Interviewer: The target is a Maf-like protein: MKIMILGSMSFSKEMMAAKAELERLGHVVNLPCDIDLHLGDNNLIDDLEKDLEHCKENQILRRCFNLLSESDAVLLLNYPKNRIDGYVGTSSLMELGIAYHLNKKIFIMNQIPDARTHRWAHEINVMEPVIINKNLNLIK

The starting binder is a nanobody: QVQLQESGGGLVQAGGSLRLSCVASGRSVSDNLMVWFRQAPGKERKFVAAIYKGVTLYAESVKGRFTISRDNAKNTVHLQMNSLKPEDTAVYYCHSYDEESKKGYWGKGTQVTVSS

Predicted complex (target, then binder):
């Protein structure tokens, strides 16, 4: 299956590990379009003005949506971040919405938080994702 | 104090090979993400290859030609560059980001020049 990995660039090491294992299982795997910049720039995530210029000049959002449209499935890596177990950022939520619209299979690595404490989790539940609980063999 | 020192650059004819080394001090290559970047004149730094605990990642332009590896005993990361092209001409930088200190460490770079 052709799989696009989604998630915060804070999870870049986990993305590399997931890609390697999914490829060993026979999938074709793509990482986020701008992962290479985040591997070298520890402050890019926190500099909104610099990130905005980068994303506009390099068509990052358009490229990511195109890559997603070419995929069979998405796998969201929702590890702990900002004191939230199962963290999902705004850009990842947008990509899930596009994947749902395009009828792509949606897999999520870990449980998402209770929607009563994190309203955005309700929107993800509406999409009926498959929670794999670290079992990559569930991705079929 | 963390230091990264690149070596192994030079002038080579197209189709040739070079092996770059990055010796780290103050930081273990076995436990940390290690990355090679390159910067051509007048261009931004671009990702080349990364290694983290045996897992590797390559830029599409070098896949199949370059191999990243590490020697834990010498605390060194290598970049084996085969089938070199003039487009590979750049200064090559070794890089590691430390999540605990939230600091990125860069070497001073080593020049690779590929002539036609």
């Amino acid at each position: 299956m052709k799989i696009m990995i989604l998630g915060s660039m804070s999870f870049s090491k986990e993305m590399m590990a997931a890609k390697a294992e999914l490829e060993r299982l026979g999938h074709v795997v793509n990482l986020p379009c701008d992962i290479d910049l985040h591997l070298g720039d520890n402050n890019l995530i926190d500099d909104l003005e610099k990130d905005l210029e980068h994303c506009k000049e390099n068509q990052i959002l358009r490229r990511c949506f195109n890559l997603l449209s070419e995929s069979d499935a998405v796998l969201l890596l929702n590890y702990p971040k900002n004191r939230i177990d199962g963290y999902v950022g705004t850009s990842s939520l947008m990509e899930l919405g596009i994947a749902y619209h395009l009828n792509k299979k949606i897999f999520i690595m870990n449980q998402i938080p209770d929607a009563r404490t994190h309203r955005w989790a309700h929107e993800i539940n509406v999409m009926e994702p498959v929670i794999i609980n670290k079992n990559l063999n569930l991705i079929k | 104090q963390v230091q990264l020192q690149e070596s192994g650059g030079g002038l080579v004819q197209a189709g040739g090979s070079l092996r770059l080394s990055c010796v780290a001090s103050g930081r273990s290559v076995s436990d940390n993400l290690m990355v090679w970047f390159r910067q051509a004149p007048g261009k931004e730094r671009k990702f080349v290859a990364a290694i983290y605990k045996g897992v590797t990642l390559y830029a599409e332009s070098v896949k199949g030609r370059f191999t990243i590896s590490r020697d834990n005993a010498k605390n060194t990361v290598h970049l084996q560059m085969n089938s070199l092209k003039p487009e590979d001409t750049a200064v090559y930088y070794c890089h590691s980001y430390d999540e605990e200190s939230k600091k990125g460490y860069w070497g001073k770079g080593t020049q690779v020049t590929v002539s036609s």

Where do they meet?

Designer: On a mostly helical site. Target Met16, Ala17 and Ala20 offer a nonpolar patch among charged Lys13, Glu14, Lys19 and Glu23, and a second stretch includes Leu31, Ile35, Asp36, Leu39 and Gly40. Numbering is sequential along each chain, not an antibody scheme. All structures and binding effects here are computed predictions, not measurements.

Interviewer: The starting design is our first reference. Its CDR2 Tyr52 rests against target Lys13, and its CDR3 Tyr97 against target Asn42. True or false: Y52L+Y97R would boost affinity.

Designer: False; predicted affinity goes down. No reliable pose emerges. Losing two aromatic rings may cost packing, but the mutations can't be judged separately.

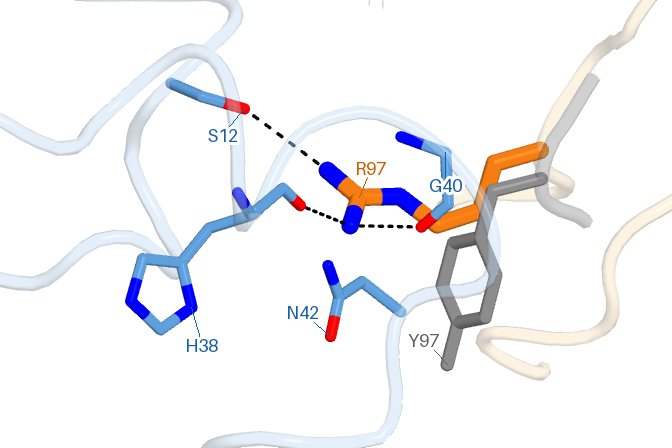
Y97R near target Ser12, His38, Gly40 and Asn42, with the old side chain gray, the new one orange and target residues blue. Throughout, dashed lines are the polar contacts of just the one model drawn; a bond that most other predictions lack is treated as absent in the text.

Interviewer: In CDR2, Val55 touches target Met16 and Ala20. Would V55L be expected to raise or lower binding?

Designer: Neither; predicted binding is about unchanged, so the reference stays. Leucine touches target Met16 and Ala17, apparently trading one small nonpolar contact for another.

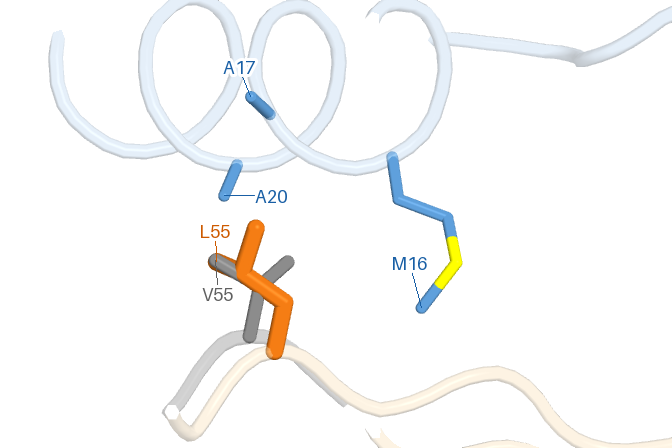
V55L with target Met16, Ala17 and Ala20.

Interviewer: CDR1 Val35 grazes target Leu39, while CDR3 Lys103 has no lasting contact. Would you expect V35I+K103L to destabilise the complex?

Designer: Yes, it is predicted to be greatly destabilised. The binder's placement becomes uncertain, so contacts can't explain why.

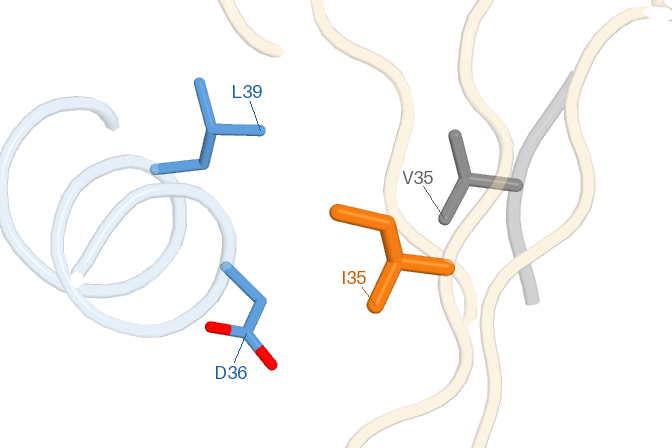
V35I with target Asp36 and Leu39.

Interviewer: Binder Val55 lies against target Met16 and Ala20, and its neighbour Thr56 just brushes that methionine. Does V55P+T56S compromise binding?

Designer: Yes, severely, in the prediction, and no dependable pose remains. Proline restricts the backbone and might distort CDR2, though the serine could contribute.

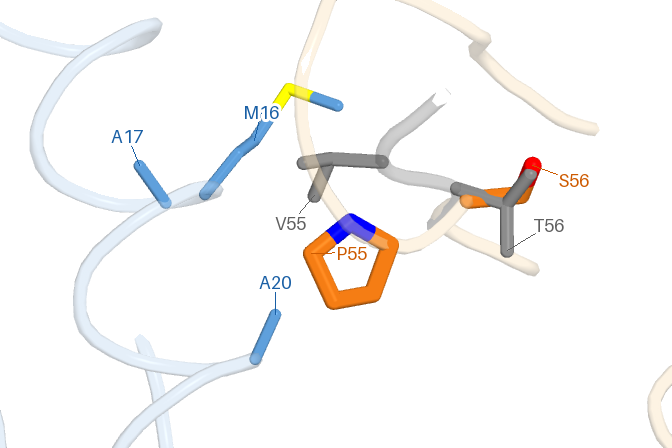
V55P+T56S laid onto the reference pose, with target Met16, Ala17 and Ala20.

Interviewer: Binder Val55 and Leu57 share target Met16, and also reach target Ala20 and Leu31 respectively. True or false: V55F+L57V would boost affinity.

Designer: False; computed affinity falls, and the pose is unresolved. Enlarging one side chain while shortening the other may spoil the fit around the methionine.

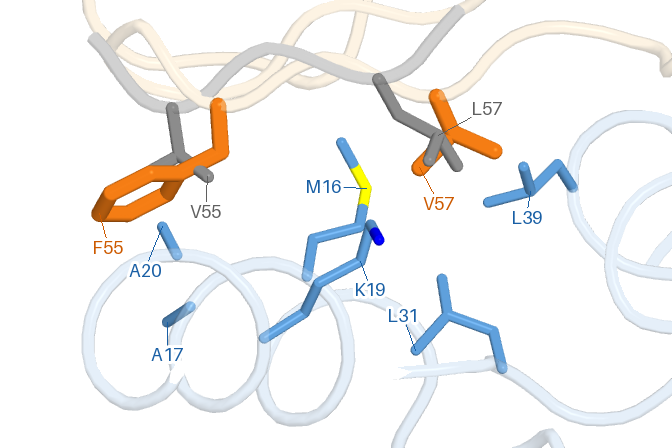
V55F+L57V with target Met16, Ala17, Lys19, Ala20, Leu31 and Leu39.

Interviewer: CDR1 Leu33 contacts target Met16, and CDR2 Tyr52 contacts target Lys13. Would L33F+Y52F raise or lower binding?

Designer: Lower it, the model suggests. Without a trustworthy pose, crowding at binder position 33 and the loss of the tyrosine hydroxyl both remain possible causes.

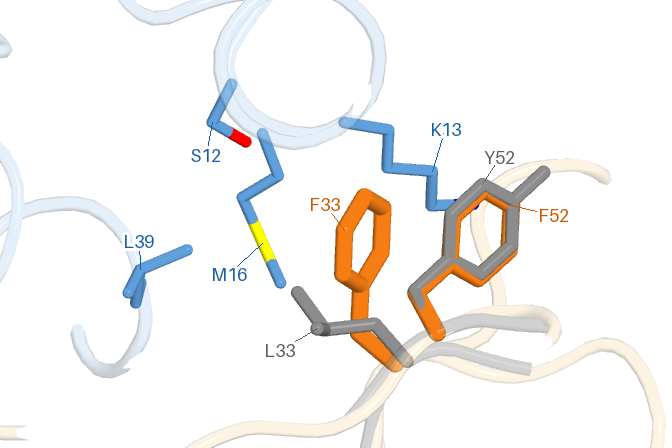
L33F+Y52F laid onto the reference pose, with target Ser12, Lys13, Met16 and Leu39.

Interviewer: CDR2 Thr56 only skims target Met16. Would you expect T56I to destabilise the complex?

Designer: No, the complex is predicted to be stabilised, and this becomes the reference. Ile56 makes no persistent target contact, so direct packing doesn't explain the gain.

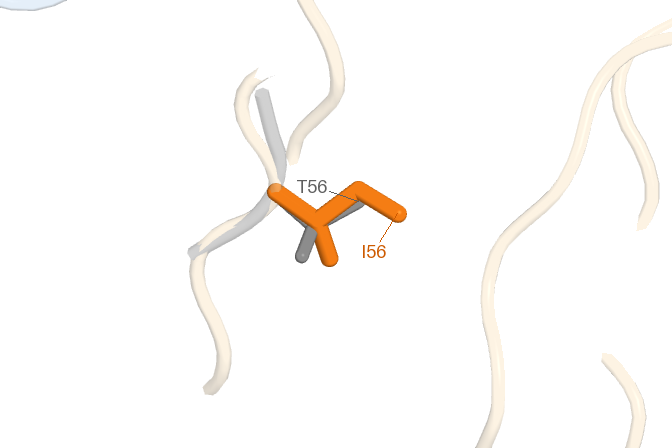
T56I, with the old binder laid onto the new pose and no target residue close enough to draw.

Interviewer: Binder Leu33 now touches target Lys13, Met16 and Leu39, while CDR3 Glu99 grazes that lysine. Does L33V+E99L compromise binding?

Designer: No, it's a predicted improvement, and both mutations join the reference. Val33 keeps target Lys13 and Met16, and Leu99 settles against target Glu14 and Ala17. The pose shifts: binder Phe37 gains target Leu39 and Gly40, and binder Ala50 gains target Met16. Meanwhile binder Tyr52 leaves target Lys13, and binder His95 loses target Gly40 and a hydrogen bond to the target's Asp41 backbone.

Leucine plausibly suits a spot beside an alanine and an acid better than glutamate does, and the shorter valine may let the binder reseat. Neither mutation can take sole credit.

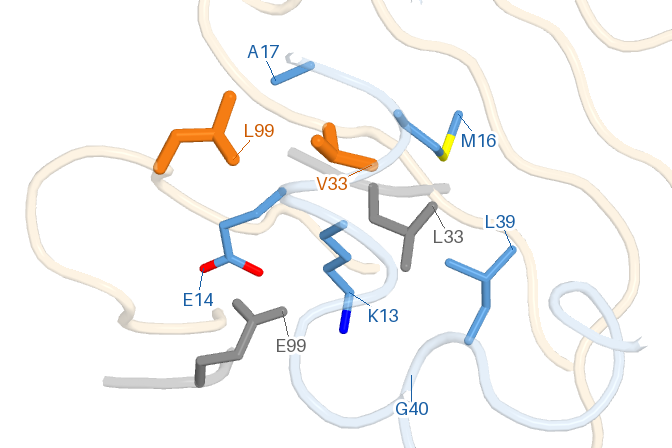
L33V+E99L with target Lys13, Glu14, Met16, Ala17, Leu39 and Gly40.

Interviewer: The binder's new Val33 sits against target Lys13 and Met16. True or false: V33A would boost affinity.

Designer: False; predicted affinity drops sharply. Alanine keeps the lysine contact but loses the methionine, suggesting that this position needs more nonpolar bulk than one methyl group.

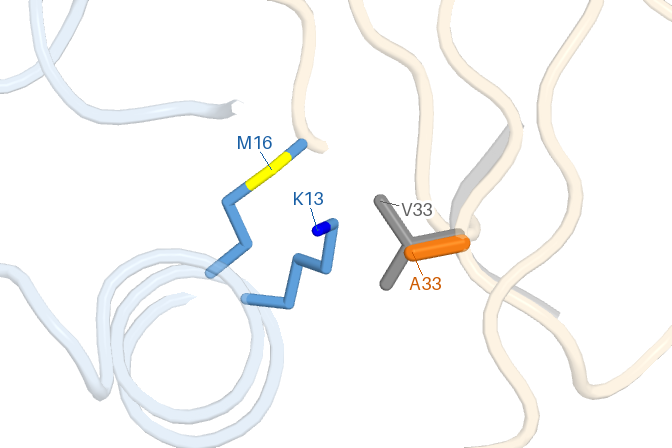
V33A with target Lys13 and Met16.

Interviewer: Binder Tyr97 now lies along target Lys13 and Glu14, hydrogen bonding to the latter. Binder Leu99 covers target Glu14 and Ala17. Would Y97D+L99F raise or lower binding?

Designer: Lower it greatly, by prediction. Asp97 forms a salt bridge with target Lys13, and Phe99 touches target Lys13 and Ala17. Neither holds target Glu14, and binder Val33 loses target Met16. The new charge pair apparently can't repay those losses.

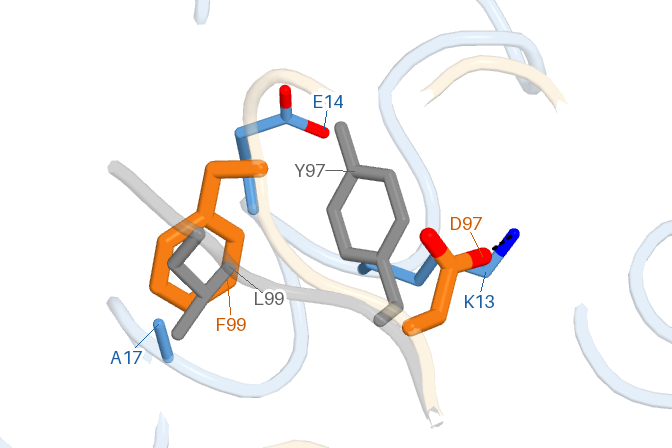
Y97D+L99F with target Lys13, Glu14 and Ala17.

Interviewer: CDR2 Lys53 hardly reaches target Ala20, while binder Tyr97 holds target Lys13 and Glu14. Would you expect K53R+Y97R to destabilise the complex?

Designer: Yes, the modelled complex is much less stable. Arg53 stays peripheral, while Arg97 loses target Glu14 and puts positive charge beside target Lys13, so repulsion may contribute. Binder His95 gains a hydrogen bond to that lysine, but binder Leu57 and Leu99 lose target Leu39 and Ala17 respectively.

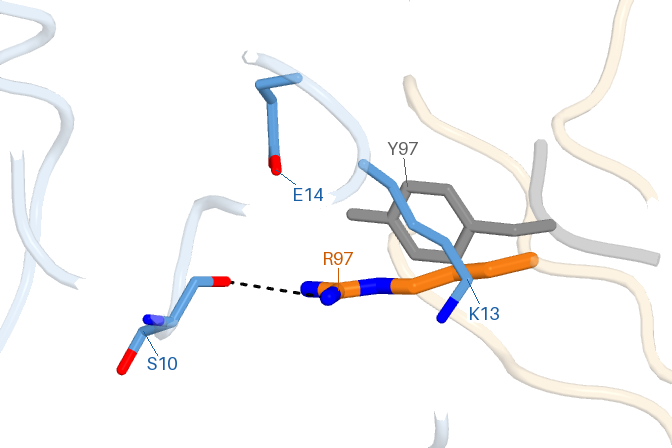
Y97R with target Ser10, Lys13 and Glu14.

Interviewer: Neither CDR2 Gly54 nor CDR3 Gly104 consistently contacts the target. Does G54T+G104D compromise binding?

Designer: No, predicted binding improves, making this the reference. Thr54 lightly brushes target Ala20 and Glu23, and Asp104 has no regular target partner. Those contacts explain little, though replacing glycines might reduce loop flexibility.

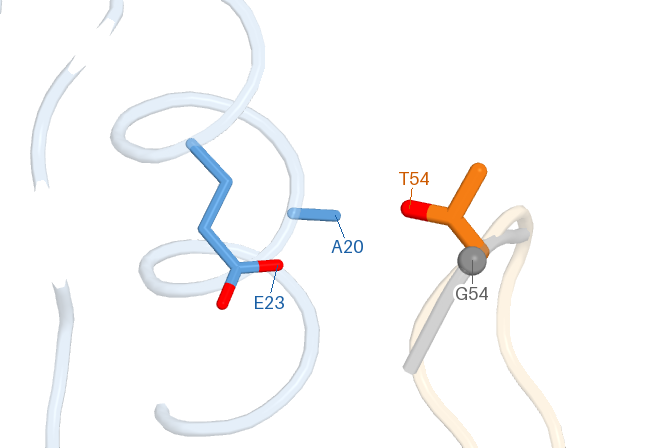
G54T with target Ala20 and Glu23.

Interviewer: Binder Tyr52 now spans target Met16, Ala17 and Ala20, and CDR3 His95 grazes target Lys13. True or false: Y52L+H95R would boost affinity.

Designer: False; computed affinity falls steeply, with no convincing pose. Leucine may cover the patch less well, and arginine may repel the lysine, but this trial can't separate them.

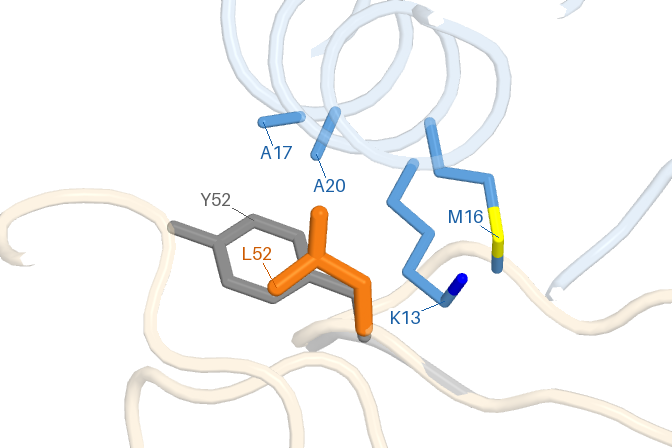
Y52L laid onto the reference pose, with target Lys13, Met16, Ala17 and Ala20.

Interviewer: CDR2 Ala50 nestles against target Met16. Would A50L raise or lower binding?

Designer: It is expected to lower it substantially. Leu50 reaches target Met16 and Leu39, and binder Leu99 gains target Lys13. However, binder Val55 loses target Met16, binder Leu57 loses target Leu39, and binder Tyr97 loses its hydrogen bond to target Glu14. The extra bulk seems to pry other contacts apart.

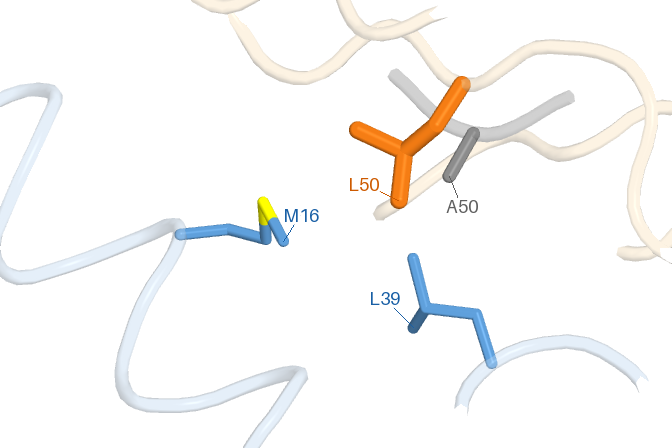
A50L with target Met16 and Leu39.

Interviewer: Binder Val55 now touches target Met16, Lys19 and Ala20. Would you expect V55W to destabilise the complex?

Designer: Yes, the predicted loss is large. Tryptophan keeps those partners, and binder Lys53 gains a salt bridge to target Glu21, but binder Leu57 trades target Met16 and Leu31 for Asp36. The large ring probably displaces its neighbour from better nonpolar packing.

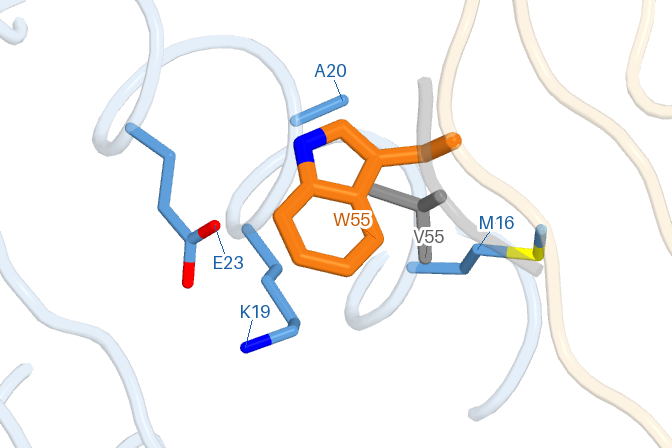
V55W with target Met16, Lys19, Ala20 and Glu23.

Interviewer: CDR2 Ile51 skims target Met16, and binder Leu99 rests on target Glu14 and Ala17. Does I51F+L99K compromise binding?

Designer: Yes, heavily, in the model. Phe51 still only skims, and Lys99 finds no stable contact. The pose shifts, separating binder Tyr52 from target Ala20 and binder Leu57 from target Leu39, and breaking binder Tyr97's hydrogen bond. Losing the leucine's packing is a plausible cause, though Phe51 could also disturb the binder's fold.

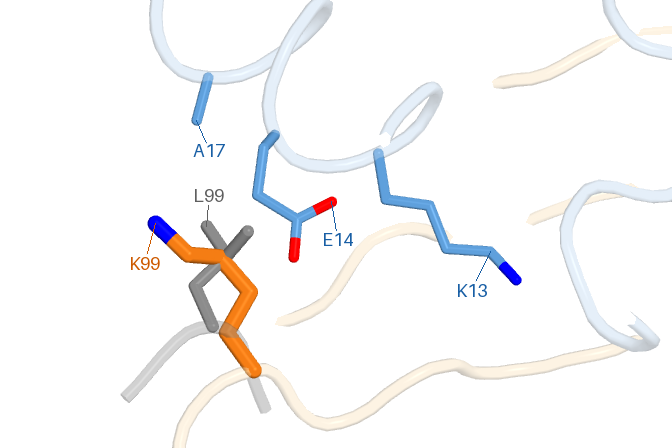
L99K with target Lys13, Glu14 and Ala17.

Interviewer: Binder Val35 brushes target Lys13, while binder Tyr97 engages that lysine and target Glu14. True or false: V35A+Y97L would boost affinity.

Designer: False; predicted affinity is far lower. Ala35 has no lasting contact, and Leu97 keeps only the lysine. Binder Leu99 trades target Ala17 for Lys13, and binder Glu44 loses its salt bridge to target Lys50. Leucine can't supply tyrosine's hydrogen bond, which may matter alongside the smaller residue at 35.

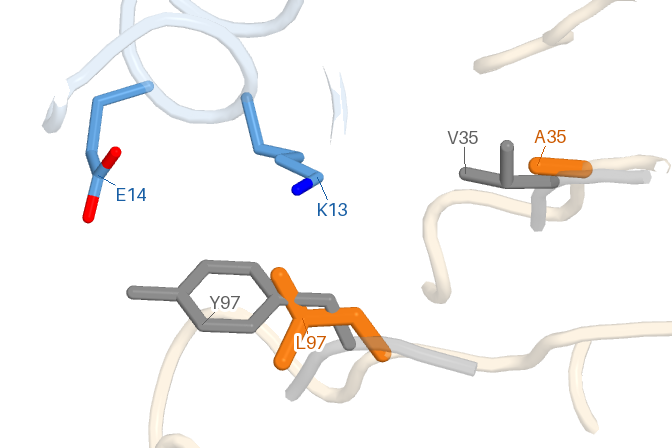
V35A+Y97L with target Lys13 and Glu14.

Interviewer: Which design comes out best overall?

Designer: The one carrying L33V+G54T+T56I+E99L+G104D, predicted to bind far better than the start, with a confidently modelled interface.

Its sequence is: QVQLQESGGGLVQAGGSLRLSCVASGRSVSDNVMVWFRQAPGKERKFVAAIYKTVILYAESVKGRFTISRDNAKNTVHLQMNSLKPEDTAVYYCHSYDLESKKDYWGKGTQVTVSS

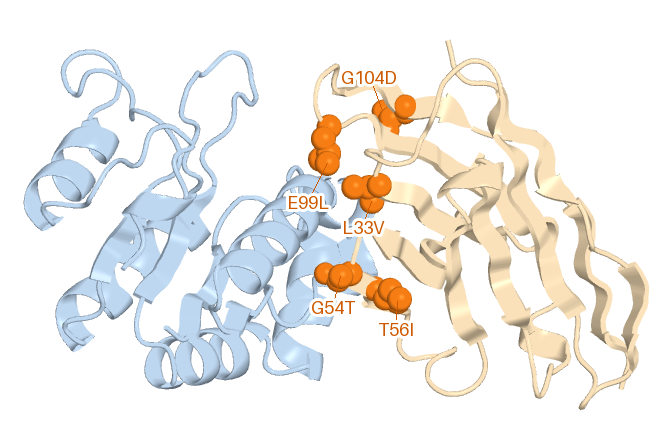
The whole final complex, with the target pale blue, the binder pale orange and side chains that differ from the start as orange spheres.

Interviewer: What does this target want from a binder?

Designer: The predictions favor closely fitted nonpolar packing around target Met16, supplied by a small Ala50, an aromatic Tyr52 and aliphatic Val55 and Leu57. That leucine also reaches target Leu31, Ile35 and Leu39. Framework Phe37 and Phe47 cover the region around target Leu39, and binder Val33 rests on target Lys13.

In CDR3 they favor Tyr97, hydrogen bonded to target Glu14, and a nonpolar Leu99 beside target Ala17. Binder Lys102 and Glu44 add salt bridges to target Glu14 and Lys50 respectively, though no trial mutates them. Binder Ile56 and the Thr54 and Asp104 pair are favored with little direct contact.

The clearest things to avoid in the binder are shrinking position 33 to alanine, enlarging 50 to leucine, and placing tryptophan at 55, where leucine is tolerated. Paired mutations also caution against replacing Tyr52 or Tyr97, or putting charge at 99. In these predictions, a new contact or salt bridge does not pay when it costs the packing around target Met16.